Designing a minibinder against a DUF960 protein

A tryptophan near the start of a helix marks this site on the DUF960 domain-containing protein of Butyricicoccus pullicaecorum. More aromatic residues follow along that helix, and a strand runs nearby. The binder is an 85-residue miniprotein. All structures and binding changes here are a computational model's predictions, not observations.

Target sequence: MKPRYITCGIQTTIPPWLQTLLWYMRDSMEVSERDYLQIFHLSCDGDRQRIEHTQEQPEYKHIVTIPGEQPVEVKVYIIEDPDHITMLLADEY

Starting binder: MRKVIRLEEELIRDVRELLRIEVNVVGEPGEPEPVGTANAGYAASLRIAERLLEALEAGGSWRDLPPKASAVAAAYQEFLEARAQ

Predicted complex (target, then binder):
């Protein structure tokens, strides 16, 4: 298993339950091939958390809207490199 | 009408397996050593869902948990329902 990392920006911006869910959404993708870049657009839908998960090749899109005690508005990447996988804010890239 | 929160044992098991993977917190760019791990927070959030499942199986009520715990469990439950679509 490749080592996994998060940035300090993730740690301070994304609550642990949501980080767990993002990892799980990536790990449970039903696709023929997982792209190196997973994109999560987190947005507020009233008092609910909207999560749009996409990758470019092959195309994949999955949207969920769930309760959340303080929805966050931010774009998150999970990037797989040869030796590790990192979750980071898009503006940290 | 309020649904009983149902947490799939398989989802809980899958997330618990994910927690076996160490997730480190990186420091400044170029920092060779991680500055901590995220796993304790992940485990705490999962334990909230586990306690709700245990309470429901024993015939208890999720209302015995703090309001934040109920919200986290509801989020996991609705994610499971959305994934099944």
């Amino acid at each position: 298993m490749k080592p996994r990392y998060i940035t300090c920006g993730i740690q301070t911006t994304i609550p642990p339950w949501l980080q767990t869910l993002l990892w799980y959404m990536r790990d449970s993708m039903e696709v023929s091939e997982r792209d190196y870049l997973q994109i999560f657009h987190l947005s507020c839908d009233g008092d609910r958390q909207r999560i749009e998960h996409t990758q470019e090749q092959p195309e994949y899109k999955h949207i969920v809207t769930i309760p959340g005690e303080q929805p966050v508005e931010v774009k998150v990447y999970i990037i797989e490199d040869p030796d590790h996988i990192t979750m980071l804010l898009a503006d940290e890239y | 009408m309020r649904k009983v929160i149902r947490l799939e044992e398989e989802l809980i098991r899958d997330v618990r397996e994910l927690l076996r993977i160490e997730v480190n917190v990186v420091g400044e760019p170029g920092e060779p050593e991680p500055v901590g791990t995220a796993n304790a927070g992940y485990a705490a959030s999962l334990r909230i869902a586990e306690r709700l499942l245990e309470a429901l199986e024993a015939g208890g009520s999720w209302r015995d948990l703090p309001p934040k715990a109920s919200a986290v469990a509801a989020a996991y439950q609705e994610f499971l329902e959305a994934r099944a679509q």

The tryptophan is target W17. Binder helix 1 lies against target W23 and Y24, strand 1 pairs with the target's R4 to I6 stretch, and helices 2 and 3 meet W17 and its surroundings. Each trial edits the current lead, initially the starting binder, and is compared with it. Edited residues are always the binder's.

Trial 1. What follows from L18→I + E78→R, when L18 in helix 1 rests on target W23 and Y24, and E78 in helix 3 forms a salt bridge with target R48? Result: The pair is predicted to be very harmful, leaving no reliable binding pose. Arginine may repel R48, and isoleucine may fit the rings poorly.

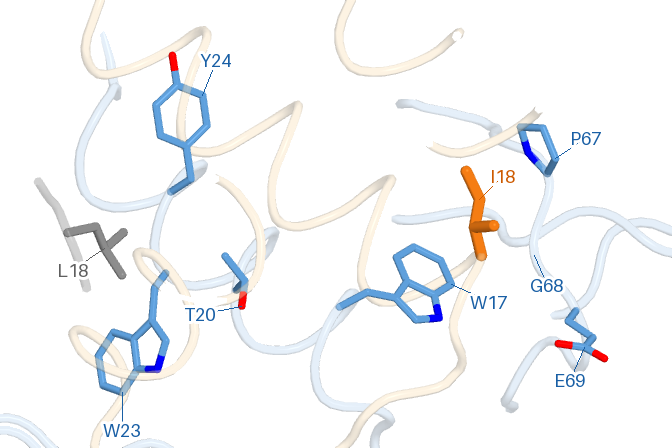
L18→I overlaid on the earlier pose near target W23 and Y24, with the old side chain gray, the new one orange and target residues blue. In every panel, a dashed line is a polar contact in that particular model; the description keeps to bonds found in a majority of the models.

Trial 2. V35 in strand 2 has no lasting target contact, while Y42 in helix 2 touches target P16 and hydrogen-bonds to Q19 and W23. How does V35→F + Y42→W fare? Result: It is computed to be strongly unfavorable, and the binder cannot be placed with confidence. Tryptophan lacks the hydroxyl that probably makes those bonds, though F35 could also disturb the fold.

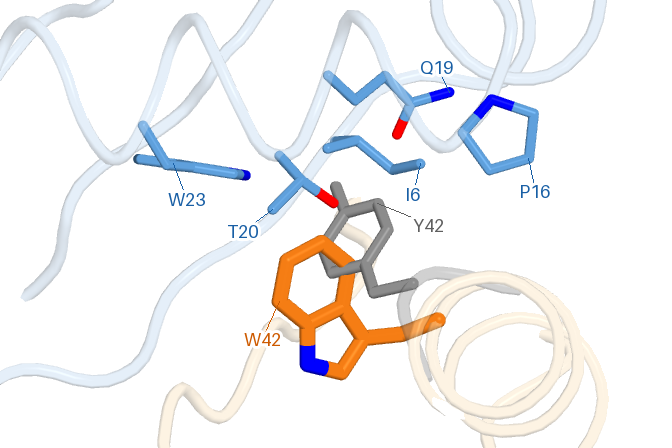
Y42→W overlaid on the earlier pose near target P16, Q19 and W23.

Trial 3. What about V26→S + V72→N? V26 in strand 1 lies against target Y5 and shares backbone hydrogen bonding with I6; V72 in helix 3 touches target W17. Result: The edits are predicted to be severely harmful, with no dependable pose. Both put polar groups against aromatic rings, plausibly weakening the packing.

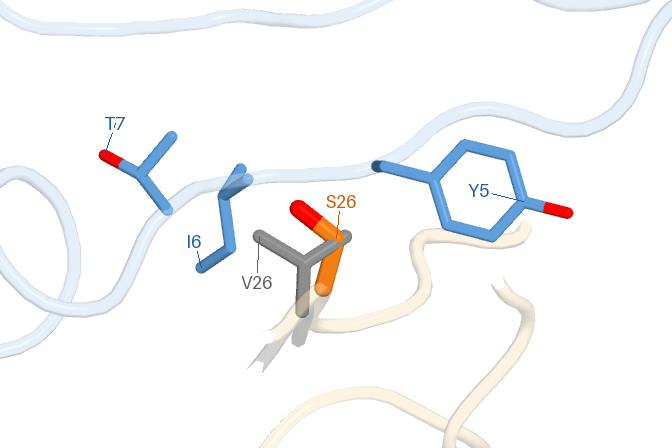
V26→S beside target Y5, I6 and T7.

Trial 4. In strand 1, N24 touches target Y5 and pairs through its backbone with R4 and I6, while V25 meets target I6 and Q11. What does N24→Y + V25→I do? Result: It is predicted to be helpful, and both edits enter the current lead. Their contact partners stay the same, and binder V23 now reaches target I6. Larger side chains that suit a strand may steady the pairing, but neither edit is tested alone.

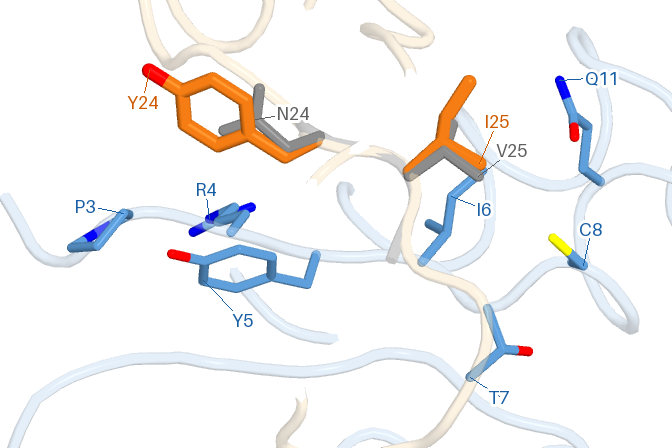
N24→Y + V25→I along target R4, Y5, I6 and Q11.

Trial 5. Y42 bonds to target Q19 and W23, and A71 in helix 3 only grazes target P67 and E69. How does Y42→K + A71→K compare? Result: The computed effect is highly unfavorable, and no convincing pose emerges. Lysine might complement E69, but at position 42 it probably cannot replace a rigid ring and its hydroxyl.

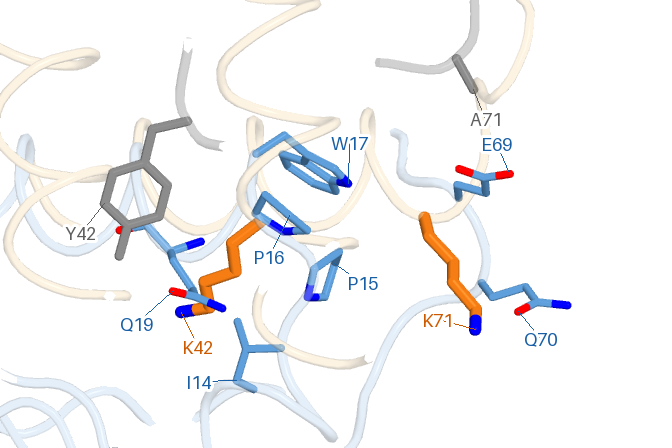
Y42→K + A71→K overlaid on the earlier pose near target P16, Q19 and E69.

Trial 6. What happens with V26→D + S45→F, given that V26 lies on target Y5 and S45 in helix 2 touches target W17? Result: This is predicted to be very harmful, with the binder's placement uncertain. Aspartate is a poor strand former, and phenylalanine may crowd W17.

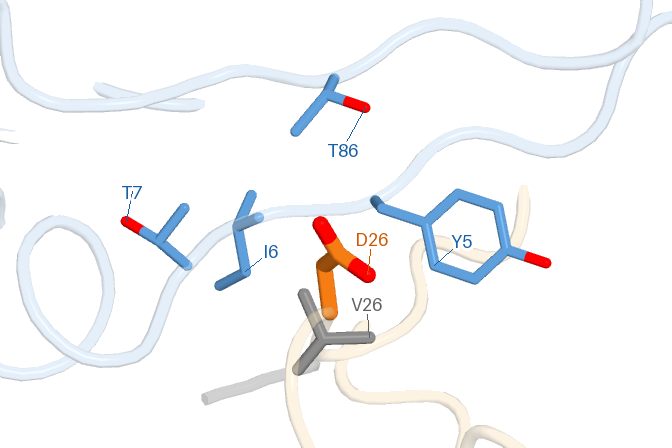
V26→D beside target Y5, I6 and T7.

Trial 7. L11 in helix 1 contacts target Y24, and loop residue V23 touches target R4, Y5, I6 and W23. What comes of L11→Q + V23→I? Result: The combination is computed to be strongly unfavorable and yields no trustworthy pose. Glutamine may weaken a hydrophobic contact, or position 23 may have little spare room.

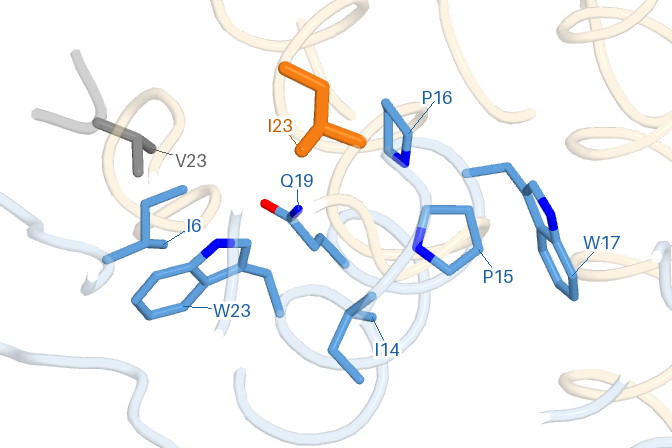
V23→I overlaid on the earlier pose, with target I6, Q19 and W23.

Trial 8. How does G27→N + Y76→F turn out? Loop residue G27 brushes target C8, and Y76 in helix 3 hydrogen-bonds to the backbone of target W17. Result: It is predicted to be severely harmful, with no settled pose. The loop may need glycine's flexibility, and the hydroxyl at 76 is also gone; this trial cannot separate the two.

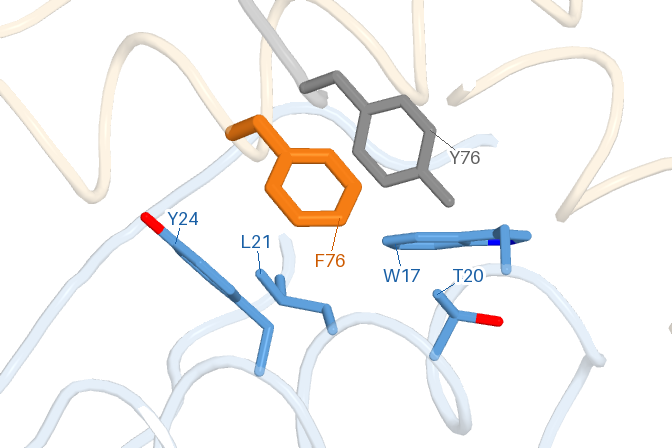
Y76→F near target W17, T20 and L21.

Trial 9. I25 meets target I6 and Q11, and V26 covers target Y5. What is the effect of I25→V + V26→S? Result: The pair is computed to be highly unfavorable, and the pose is unreliable. Valine at 25 already works in the starting model, so suspicion falls on S26, another polar replacement beside Y5.

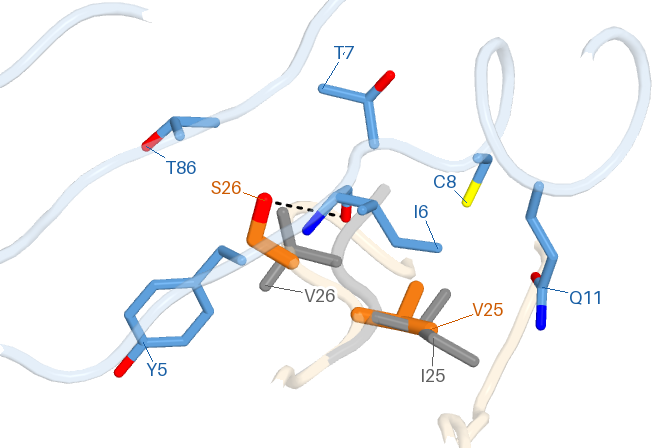
I25→V + V26→S beside target Y5, I6 and Q11.

Trial 10. What does Y24→A + K68→E bring, when binder Y24 sits against target Y5 in the paired strand and K68 in helix 3 touches target E69? Result: A very harmful effect is predicted, without a credible pose. Alanine offers Y5 less surface than asparagine or tyrosine does, and glutamate could repel E69.

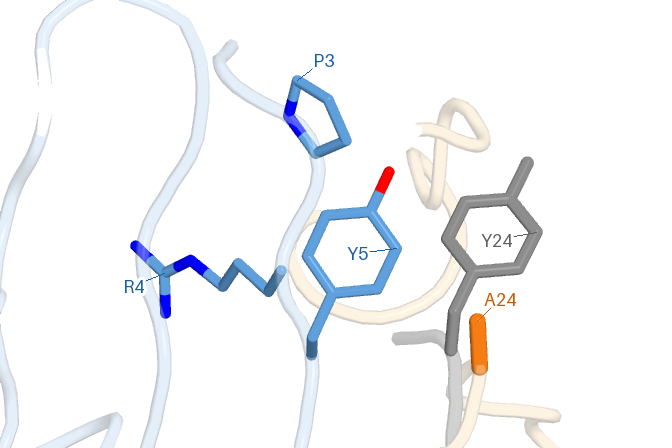
Y24→A near target P3, R4 and Y5.

Trial 11. Loop residue E22 skims target R4, and A38 in helix 2 lightly touches target I6 and Q19. How does E22→L + A38→D fare? Result: It is computed to be strongly unfavorable, with no clear placement. Such faint contacts explain little, though aspartate may be burying a charge.

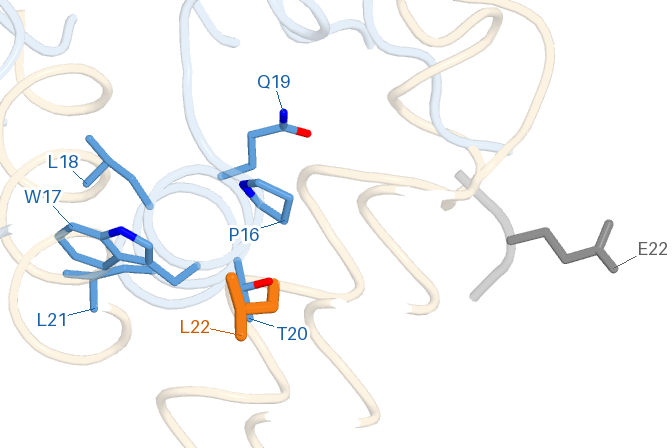
E22→L overlaid on the earlier pose, with target W17, Q19 and T20.

Trial 12. What about I25→V + F79→I? I25 touches target I6 and Q11, while F79 in helix 3 nestles among target L21, Y24, M25 and V64. Result: The edits are predicted to be harmless but no better, so the current lead stays. Both keep their partners, with V25 adding target C8 and I79 adding target H62. Binder Y42 and Y76 gain contact with target T20, while losses include the salt bridge to target R48. Nonpolar bulk seems sufficient at 79, and the tolerated V25 further implicates S26 in trial 9.

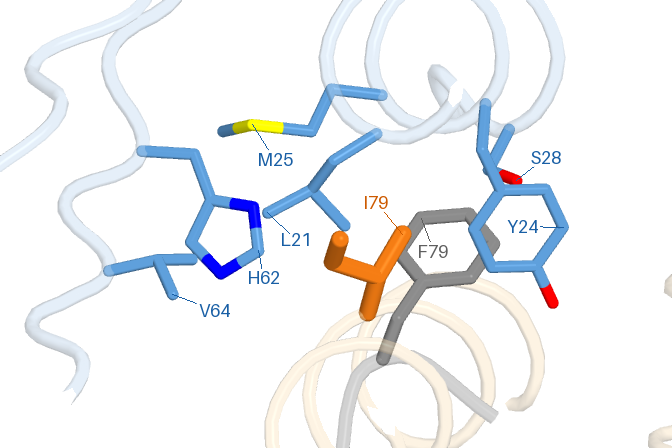
F79→I with the old binder overlaid on the new pose, among target L21, Y24, M25 and V64.

Trial 13. D14 in helix 1 touches and hydrogen-bonds to target Y24, and Y76 bonds to the backbone of target W17. What follows from D14→Y + Y76→F? Result: The pair is computed to be strongly favorable, and both edits join the current lead. Y14 contacts target M1, W23, Y24 and D27, hydrogen-bonding to R4, D27 and the W23 backbone. F76 rests on target W17 and L21, and binder E10 now bonds to target Y24. Tyrosine's reach and phenylalanine's nonpolar ring may both contribute. In hindsight, N27 is the likelier problem in trial 8.

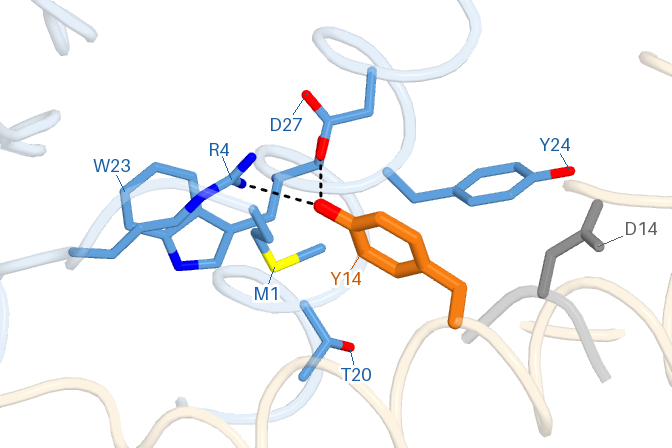
D14→Y among target M1, R4, W23, Y24 and D27.

Trial 14. How does Y14→H + V15→S compare, with Y14 spanning target R4, W23, Y24 and D27, and its neighbor V15 touching target T20? Result: It is predicted to be very harmful, and no firm pose is found. Histidine may be too short for tyrosine's bonds, while serine gives up nonpolar surface.

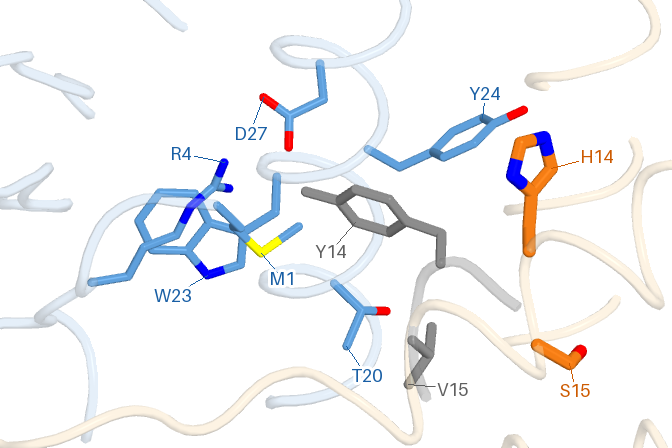
Y14→H + V15→S overlaid on the earlier pose near target R4, T20, W23 and D27.

Trial 15. E17 in helix 1 contacts target M1, and V23 touches target R4 and Y5. What does E17→V + V23→Y do? Result: The outcome is computed to be highly unfavorable. V17 touches target D27, and Y23 bonds to target R4 and meets W23. However, binder L11 loses target L21 and Y24, and binder Y14 trades target M1 for T20. The bulky ring may displace helix 1, which valine also supports less well than glutamate.

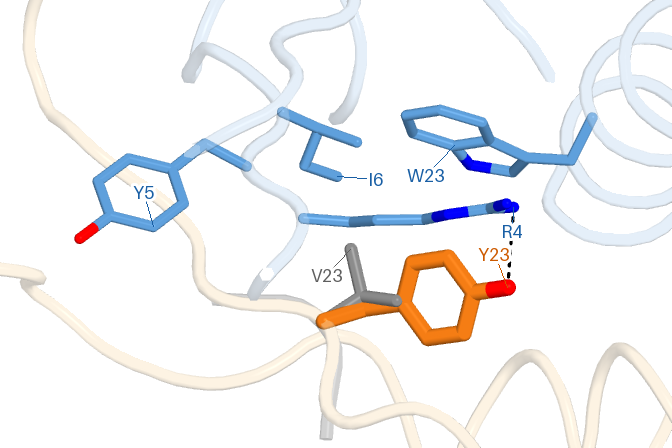
V23→Y near target R4, Y5 and W23.

Trial 16. What comes of I21→G + V72→T, where I21 in helix 1 touches target M1 and R4, and V72 lies against target W17? Result: The pair is predicted to be harmless, with no gain, and is not kept. G21 has no lasting contact, but binder L18 reaches target R4. Binder E10 loses its bond to target Y24, and Y14 loses target M1. T72 still touches W17, probably because threonine, unlike asparagine, preserves valine's shape.

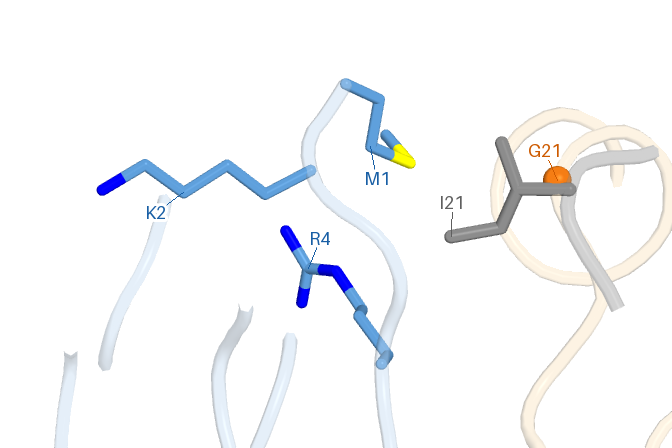
I21→G near target M1, K2 and R4.

The best design overall comes from trial 13 and carries D14→Y + N24→Y + V25→I + Y76→F. It is predicted to bind far better than the start, with a confidently modelled interface.

Final binder: MRKVIRLEEELIRYVRELLRIEVYIVGEPGEPEPVGTANAGYAASLRIAERLLEALEAGGSWRDLPPKASAVAAAFQEFLEARAQ

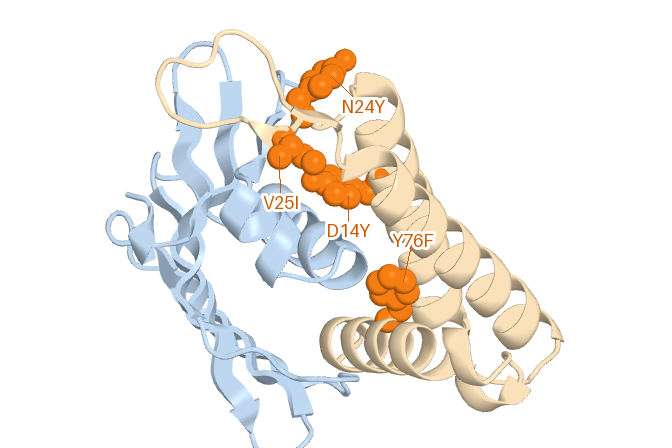
The final complex, with the target pale blue, the binder pale orange and changed side chains as orange spheres.

The predictions favor a binder that covers the target's aromatic helix and pairs with its strand, though paired edits leave individual roles uncertain. On the helix, they favor tyrosine at binder 14 to reach target R4 and D27, tyrosine at 42 for target Q19 and W23, and leucines at 11 and 18. Phenylalanine at 76 suits target W17 and L21, and position 79 accepts phenylalanine or isoleucine. Along target R4 to I6, they favor tyrosine at binder 24, isoleucine or valine at 25, and valine at 26. Positions 21 and 72 show some latitude.

The predictions argue against polar residues at binder 26, extra bulk at 23 or 45, and replacing G27 or Y42. They also disfavor charge reversals that set like charges against target R48 or E69.